# Reviewing a nanobody against a Vibrio FeS cluster biogenesis protein

This site on a Vibrio FeS cluster biogenesis domain-containing protein mixes aromatic and aliphatic side chains with polar groups across helix, strand and loop. A binder must cover the greasy surfaces while replacing the hydrogen bonds that buried polar atoms would otherwise make with water.

Target: MQTIGISDEAARIVQESFKARKKGVGLFVGVKTSGCTGYSYVLEFIDDLVPYEEKPGSVIIQDKGVTLVSNEKSLVLLNGSILDYKIKGLNKGFEFINPNIKDQCGCGESFNV

Starting nanobody: QLQLVESGGGLVQAGGSMRLSCAASGSISNYAIGWHRQAPGKQRELVAAIRNKLKWYDDSVKGRFTISRDNTKNTVYLQMNSLKVEDTAVYYCARLTMAGSLGGYWGQGTQVTVSS

Predicted starting complex, target first:
Amino acid sequence: MQTIGISDEAARIVQESFKARKKGVGLFVGVKTSGCTGYSYVLEFIDDLVPYEEKPGSVIIQDKGVTLVSNEKSLVLLNGSILDYKIKGLNKGFEFINPNIKDQCGCGESFNV
Amino acid sequence: QLQLVESGGGLVQAGGSMRLSCAASGSISNYAIGWHRQAPGKQRELVAAIRNKLKWYDDSVKGRFTISRDNTKNTVYLQMNSLKVEDTAVYYCARLTMAGSLGGYWGQGTQVTVSS
Repeated sequence: MQTIGISDEAARIVQESFKARKKGVGLFVGVKTSGCTGYSYVLEFIDDLVPYEEKPGSVIIQDKGVTLVSNEKSLVLLNGSILDYKIKGLNKGFEFINPNIKDQCGCGESFNV
Repeated sequence: QLQLVESGGGLVQAGGSMRLSCAASGSISNYAIGWHRQAPGKQRELVAAIRNKLKWYDDSVKGRFTISRDNTKNTVYLQMNSLKVEDTAVYYCARLTMAGSLGGYWGQGTQVTVSS
């Protein structure tokens, strides 16, 4: 089944964030419209899974000890992507990669949570 | 660059059906392609999307519209049933892309007019 995954490093950072926050049971991963030209990523911590378990169109994924929650709309764009965590010079944050598609330019976004 | 051309629009009575076609210049495998619509004075909105076997529908069209594809013809379809006057819009198909991507392009669209 094609879904969204998470890297070892991103999973570690997410679990550390849960401990630092003293709460958290998962990570919402999705997209939202960004002006009239495209979509932006959404990453949000989830403290309660029940609303998502009851919501039509929600997709719940387990990978590397992390619960990822998305929806059918977001997965059309994000399917096959892996959430990673990178440090690039002074910047650090989450970003998505797709290991099955060659990247032709620097089109990704980085996020901090 | 993948080119997409819309066709199949026209005038139809409320309750009727219509199928739109989105012909691609090449393979549509692994592309996320969406049908959008824009009514006069409104923002363009995504109403259905497809990538391989994954499909999504906006709540305003779910149960009435069906998105599908034919990889041998490099074509994405939007079957619209039980049409309502509020479905009146110019319909566009486009590749769905992340902001900052080089891939976005809008065609001329195809007009759908639903009369009461």

All structures and binding effects here are computed and would need confirming by experiment. Numbering is sequential along each chain, without an antibody scheme, and residues belong to the binder unless marked as the target's.

## CDR2 and CDR3 across the helix and strand

The starting nanobody serves as the first lead, and against it A49W+T97N+M98W+A99I is predicted to be damaging. Originally, Thr97 and Ala99 form backbone hydrogen bonds with target Tyr39, while Met98 lies against target Val31 and Tyr39 through Tyr41. The variant cannot be placed reliably, so crowding is only a possible cause.

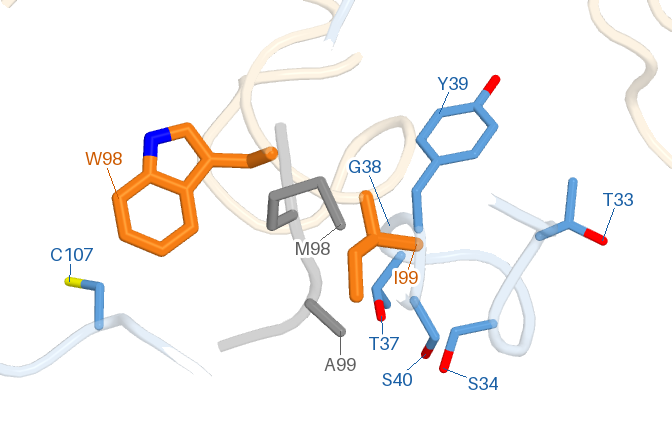
M98W+A99I laid onto the earlier pose near target Tyr39 and Ser40, with old side chains gray, new ones orange and target residues blue. These views use one predicted model apiece and draw its polar contacts as dashes; the text goes by what most predictions agree on, which may be fewer bonds.

R51N+W56F+L96F+A99N is predicted to be tolerated, without displacing the current lead. Asn51 keeps Arg51's hydrogen bond to the backbone of target Val76 but not Leu77. The pose shifts, and new contacts from Tyr31 and Ala32 may offset the lost backbone bonds to target Tyr39.

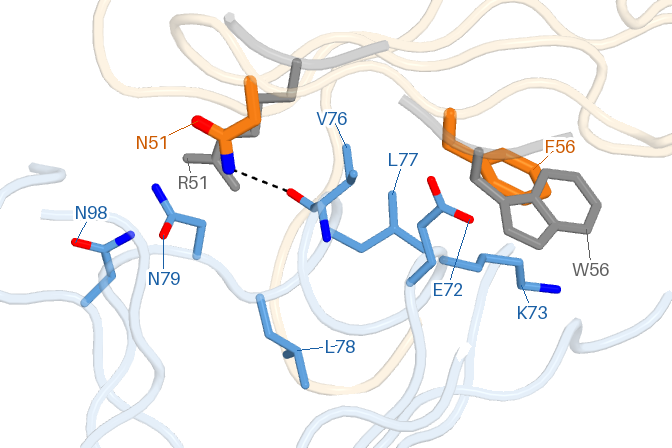
R51N+W56F beside target Lys73, Val76 and Leu77.

The calculation strongly favors W56F+T97D+M98T+G104V, which becomes the current lead. Phe56 adds target Val76 to its contacts, Thr98 meets target Leu78 and bonds through its backbone to target Tyr41, and Val104 reaches target Tyr39. In the shifted pose, that tyrosine trades its backbone bonds with positions 97 and 99 for a hydrogen bond with His36. No single mutation can take the credit.

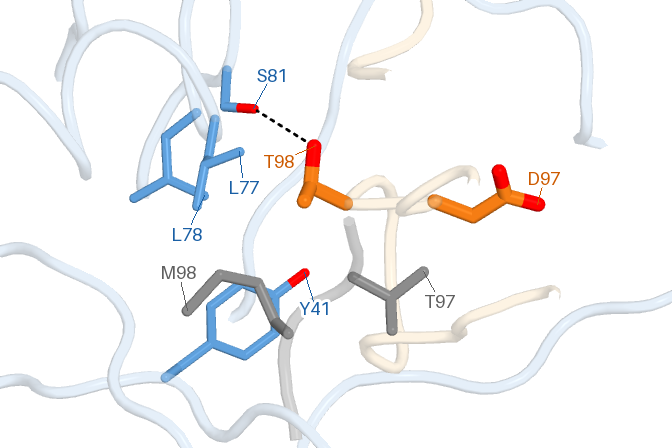
M98T+T97D near target Tyr41 and Leu78, with the old binder laid onto the new pose.

N52G+T98V is disfavored by the calculation. Gly52 gives up a marginal contact with target Asn79. Valine resembles threonine in size and still meets target Leu78, but the backbone bonds from positions 98 and 100 to target Tyr41 disappear, and a new one from Ala99 apparently does not compensate.

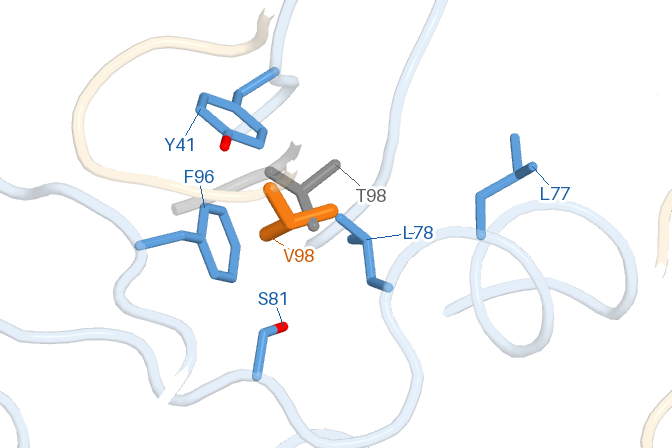
T98V among target Tyr41, Leu78 and Ser81.

R51G+F56Y+D97H+A99R is predicted to be severely damaging. No dependable pose emerges, though glycine necessarily removes the side chain that bonds to the backbone of target Leu77 and Asn79.

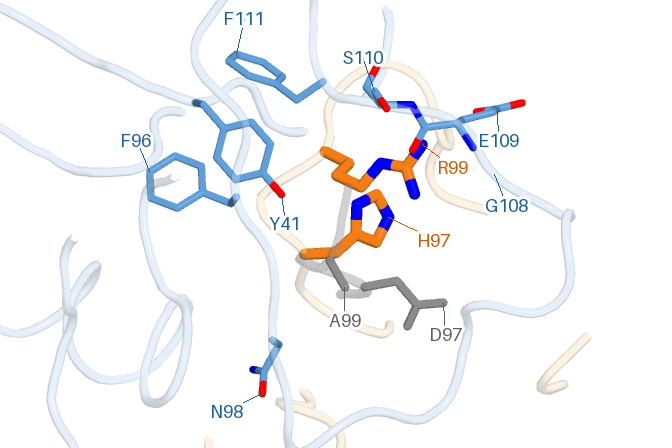
A99R+D97H laid onto the earlier pose near target Tyr41, Asn98 and Glu109.

## CDR3 around the target's aromatic residues

The calculation disfavors L96I+G100S+S101G+L102P. Ile96 preserves leucine's contacts, but Ser100 loses glycine's backbone bonds to target Tyr41 and Phe96, and Pro102 abandons target Tyr39 through Tyr41. Either loss could explain the result.

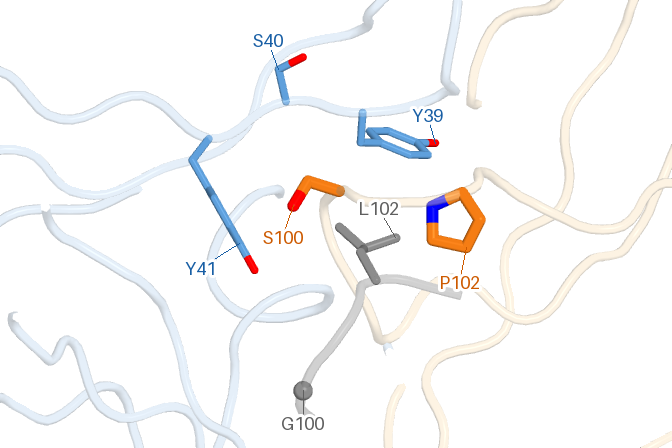
G100S+L102P near target Tyr39, Ser40 and Tyr41, with the old binder laid onto the new pose.

T98V+S101P is predicted to be damaging. Position 101 stays peripheral, while Val98 again lacks the backbone bond to target Tyr41. Threonine may help set the loop's shape, although neither valine variant isolates that effect.

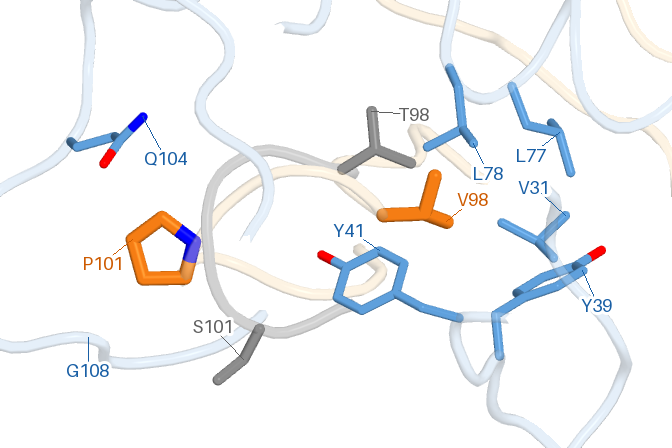
T98V+S101P near target Tyr41, Leu78 and Gly108.

A99L+V104E is strongly disfavored by the calculation. Leu99 gains contacts with target Phe96 and Ile97, but Gly100 loses its backbone bonds. Charged Glu104 also leaves target Tyr39, whose ring plausibly prefers valine's nonpolar surface.

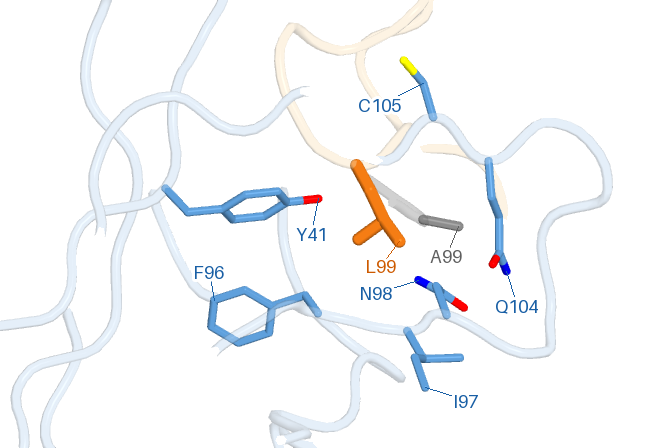
A99L beside target Tyr41, Phe96 and Ile97.

For L54I+F56E+L96V+G100Y, the predicted effect is severely damaging. With no trustworthy pose, the causes are conjectural: Glu56 could put like charge near target Glu72, and Tyr100 adds bulk where the backbones approach closely.

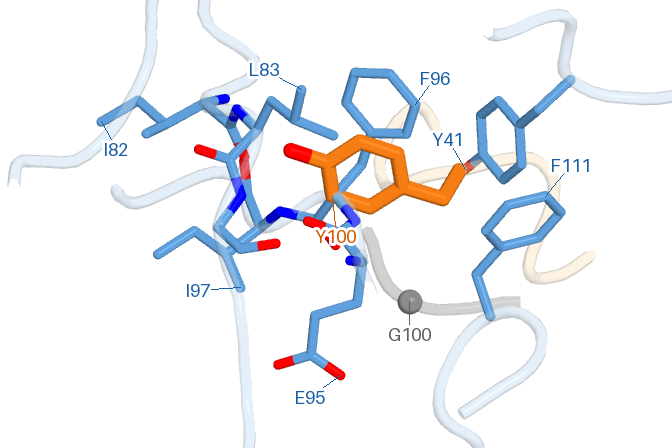
G100Y laid onto the earlier pose near target Tyr41, Glu95 and Phe96.

The calculation disfavors F56Y+G100H. Tyr56 retains phenylalanine's partners, whereas His100 exchanges the backbone bonds to target Tyr41 and Phe96 for glancing contacts. Together with the serine and tyrosine variants, this suggests that position 100 needs glycine's small size or flexibility.

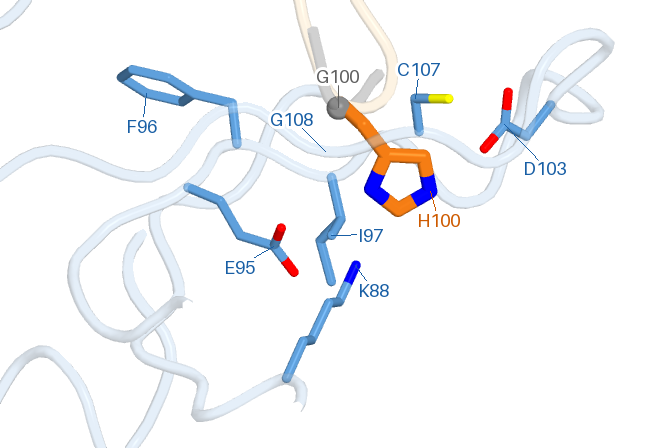
G100H near target Glu95, Phe96 and Ile97.

## Contacts along the target's helix and loops

R51N+A99N is predicted to be advantageous and is carried forward as the current lead. Asn51 bonds to the backbone of target Val76 instead of Leu77 and Asn79. Where alanine simply touches target Asn98, Asn99 bonds to its backbone and also reaches target Ile101. Short amides suit exposed backbone groups, but this pair also appears in the earlier tolerated variant, so its benefit may depend on context.

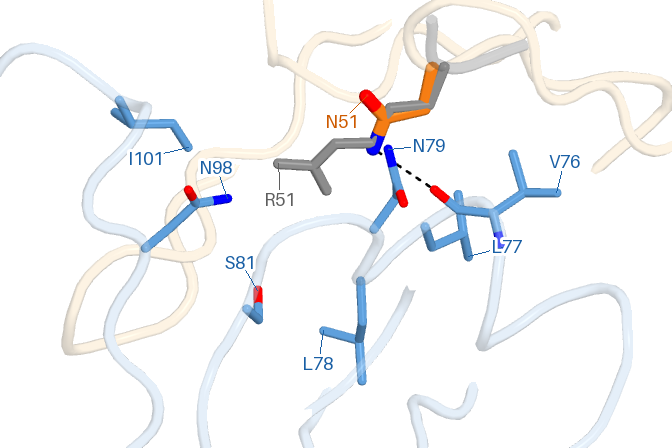
R51N beside target Val76, Leu77 and Asn79.

L96F+N99S+S101P+L102F is tolerated in the calculation, and the current lead stands. Phe96 keeps target Tyr39 and Leu77, Ser99 preserves the bond to target Asn98, and Phe102 adds target Val31. The chemistry is largely conserved, which may explain the even result.

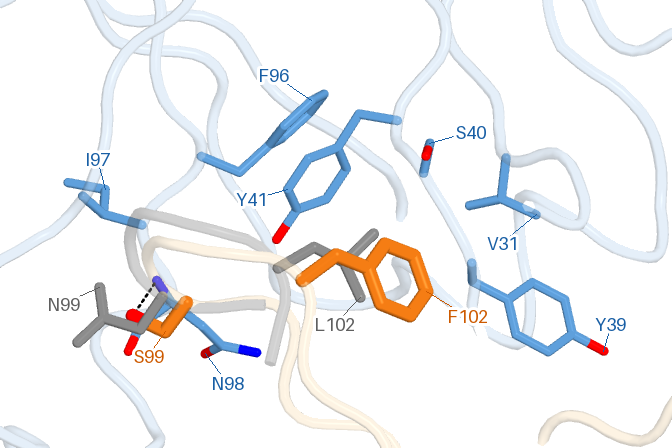
N99S+L102F near target Val31, Tyr39 and Asn98.

A32T+N51L+T98A+L102F is predicted to be highly damaging. Its pose is uncertain, but Leu51 cannot make asparagine's side-chain bond, and Ala98 lacks the hydroxyl that bonds to target Ser81 in the current lead. Thr32 might also crowd target Leu77. L102F, already seen in a tolerated variant, is a less likely cause.

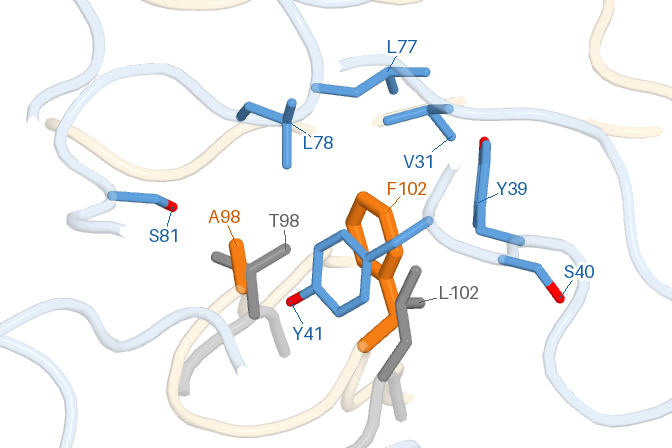
L102F+T98A near target Tyr39, Tyr41 and Ser81.

## CDR1 and its neighbors

The calculation strongly disfavors Y31M+N51T. Met31 leaves target Ile101, and Thr51 lacks the bond to target Val76. The pose shifts, drawing CDR1 away from target Leu77 and Asn100 toward target Asn79, apparently a poor exchange.

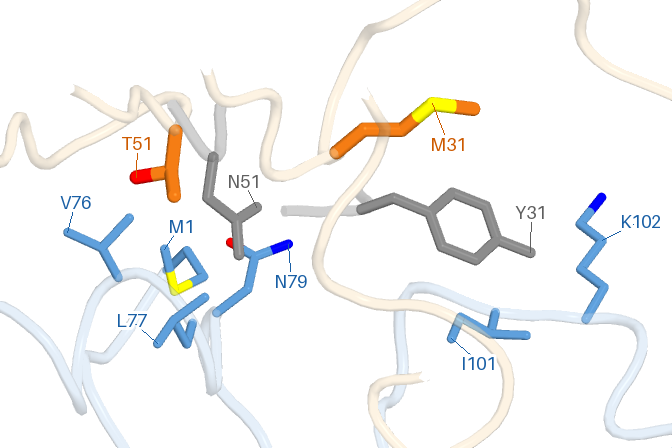
N51T+Y31M near target Val76, Asn79 and Ile101.

N30K+N52E+F56W+L102W is predicted to be very damaging. Position 30 swaps its bond to target Asn100 for one to target Asn79. Trp56 keeps the same partners, but Trp102 loses target Ser40 and Tyr41, and framework contacts from His36 and Leu46 recede. The larger rings may disturb the fit.

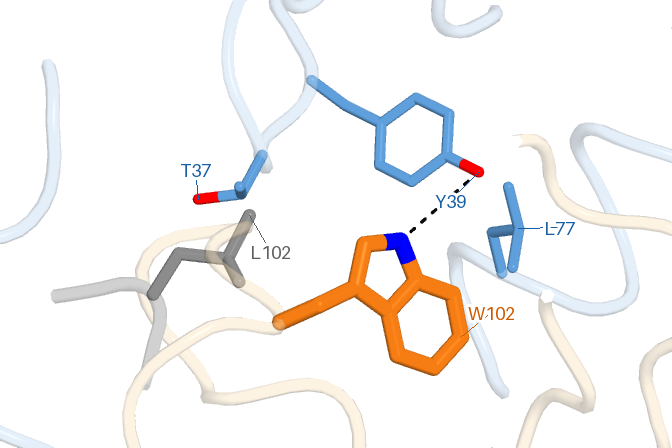
L102W near target Thr37, Tyr39 and Leu77, with the old binder laid onto the new pose.

N30T+T98Y is heavily disfavored by the calculation. Thr30 still touches target Asn100 but bonds to target Asn98 instead. Tyr98 reaches more nonpolar residues while forfeiting the bonds to target Tyr41 and Ser81, and Asn99 lets go of target Asn98. Extra packing seems unable to replace this polar network.

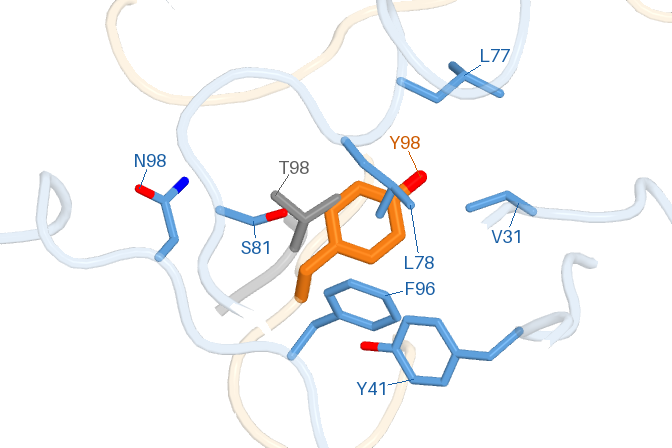
T98Y among target Val31, Tyr41, Leu78 and Ser81.

Y31M+I50F is predicted to be severely damaging. Position 50 only grazes target Val76 either way. Met31 loses target Ile101, while Asn30 and Ala32 release target Asn100 and Leu77. Both methionine variants suggest that the tyrosine ring holds CDR1 in place, though each carries another mutation.

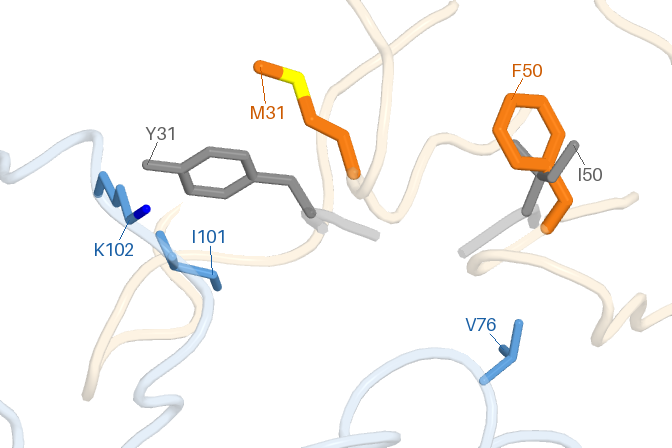
Y31M+I50F near target Val76, Ile101 and Lys102.

## The whole interface

The best design carries R51N+W56F+T97D+M98T+A99N+G104V. It is strongly favored over the start by the calculation, and its interface is confidently predicted.

Final nanobody: QLQLVESGGGLVQAGGSMRLSCAASGSISNYAIGWHRQAPGKQRELVAAINNKLKFYDDSVKGRFTISRDNTKNTVYLQMNSLKVEDTAVYYCARLDTNGSLGVYWGQGTQVTVSS

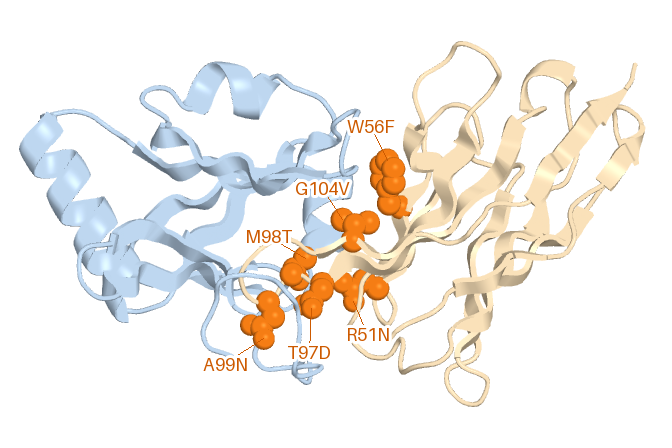
The final complex, with the target pale blue, the binder pale orange and side chains that differ from the start as orange spheres.

The predictions favor nonpolar cover for target Tyr39 from Leu96, Leu102 and Val104, with a hydrogen bond from His36. Phenylalanine at 96 and 102 is tolerated in one combination. They also favor Leu54 and Phe56 against target Val76, and Tyr31 against target Ile101, flanked by Asn30 and a small Ala32.

At the polar contacts, the preference is for short hydrogen-bonding side chains, namely Asn51, Thr98 and Asn99 (or perhaps serine at 99), with Gly100 bonding through its backbone to target Tyr41 and Phe96. Because the mutations come in groups, these preferences are inferences. On that basis, the predictions argue against replacing Gly100 or Tyr31, putting charge at 56 or 104, placing proline or tryptophan at 102, and trading the hydrogen bonds at 51 and 98 for nonpolar bulk.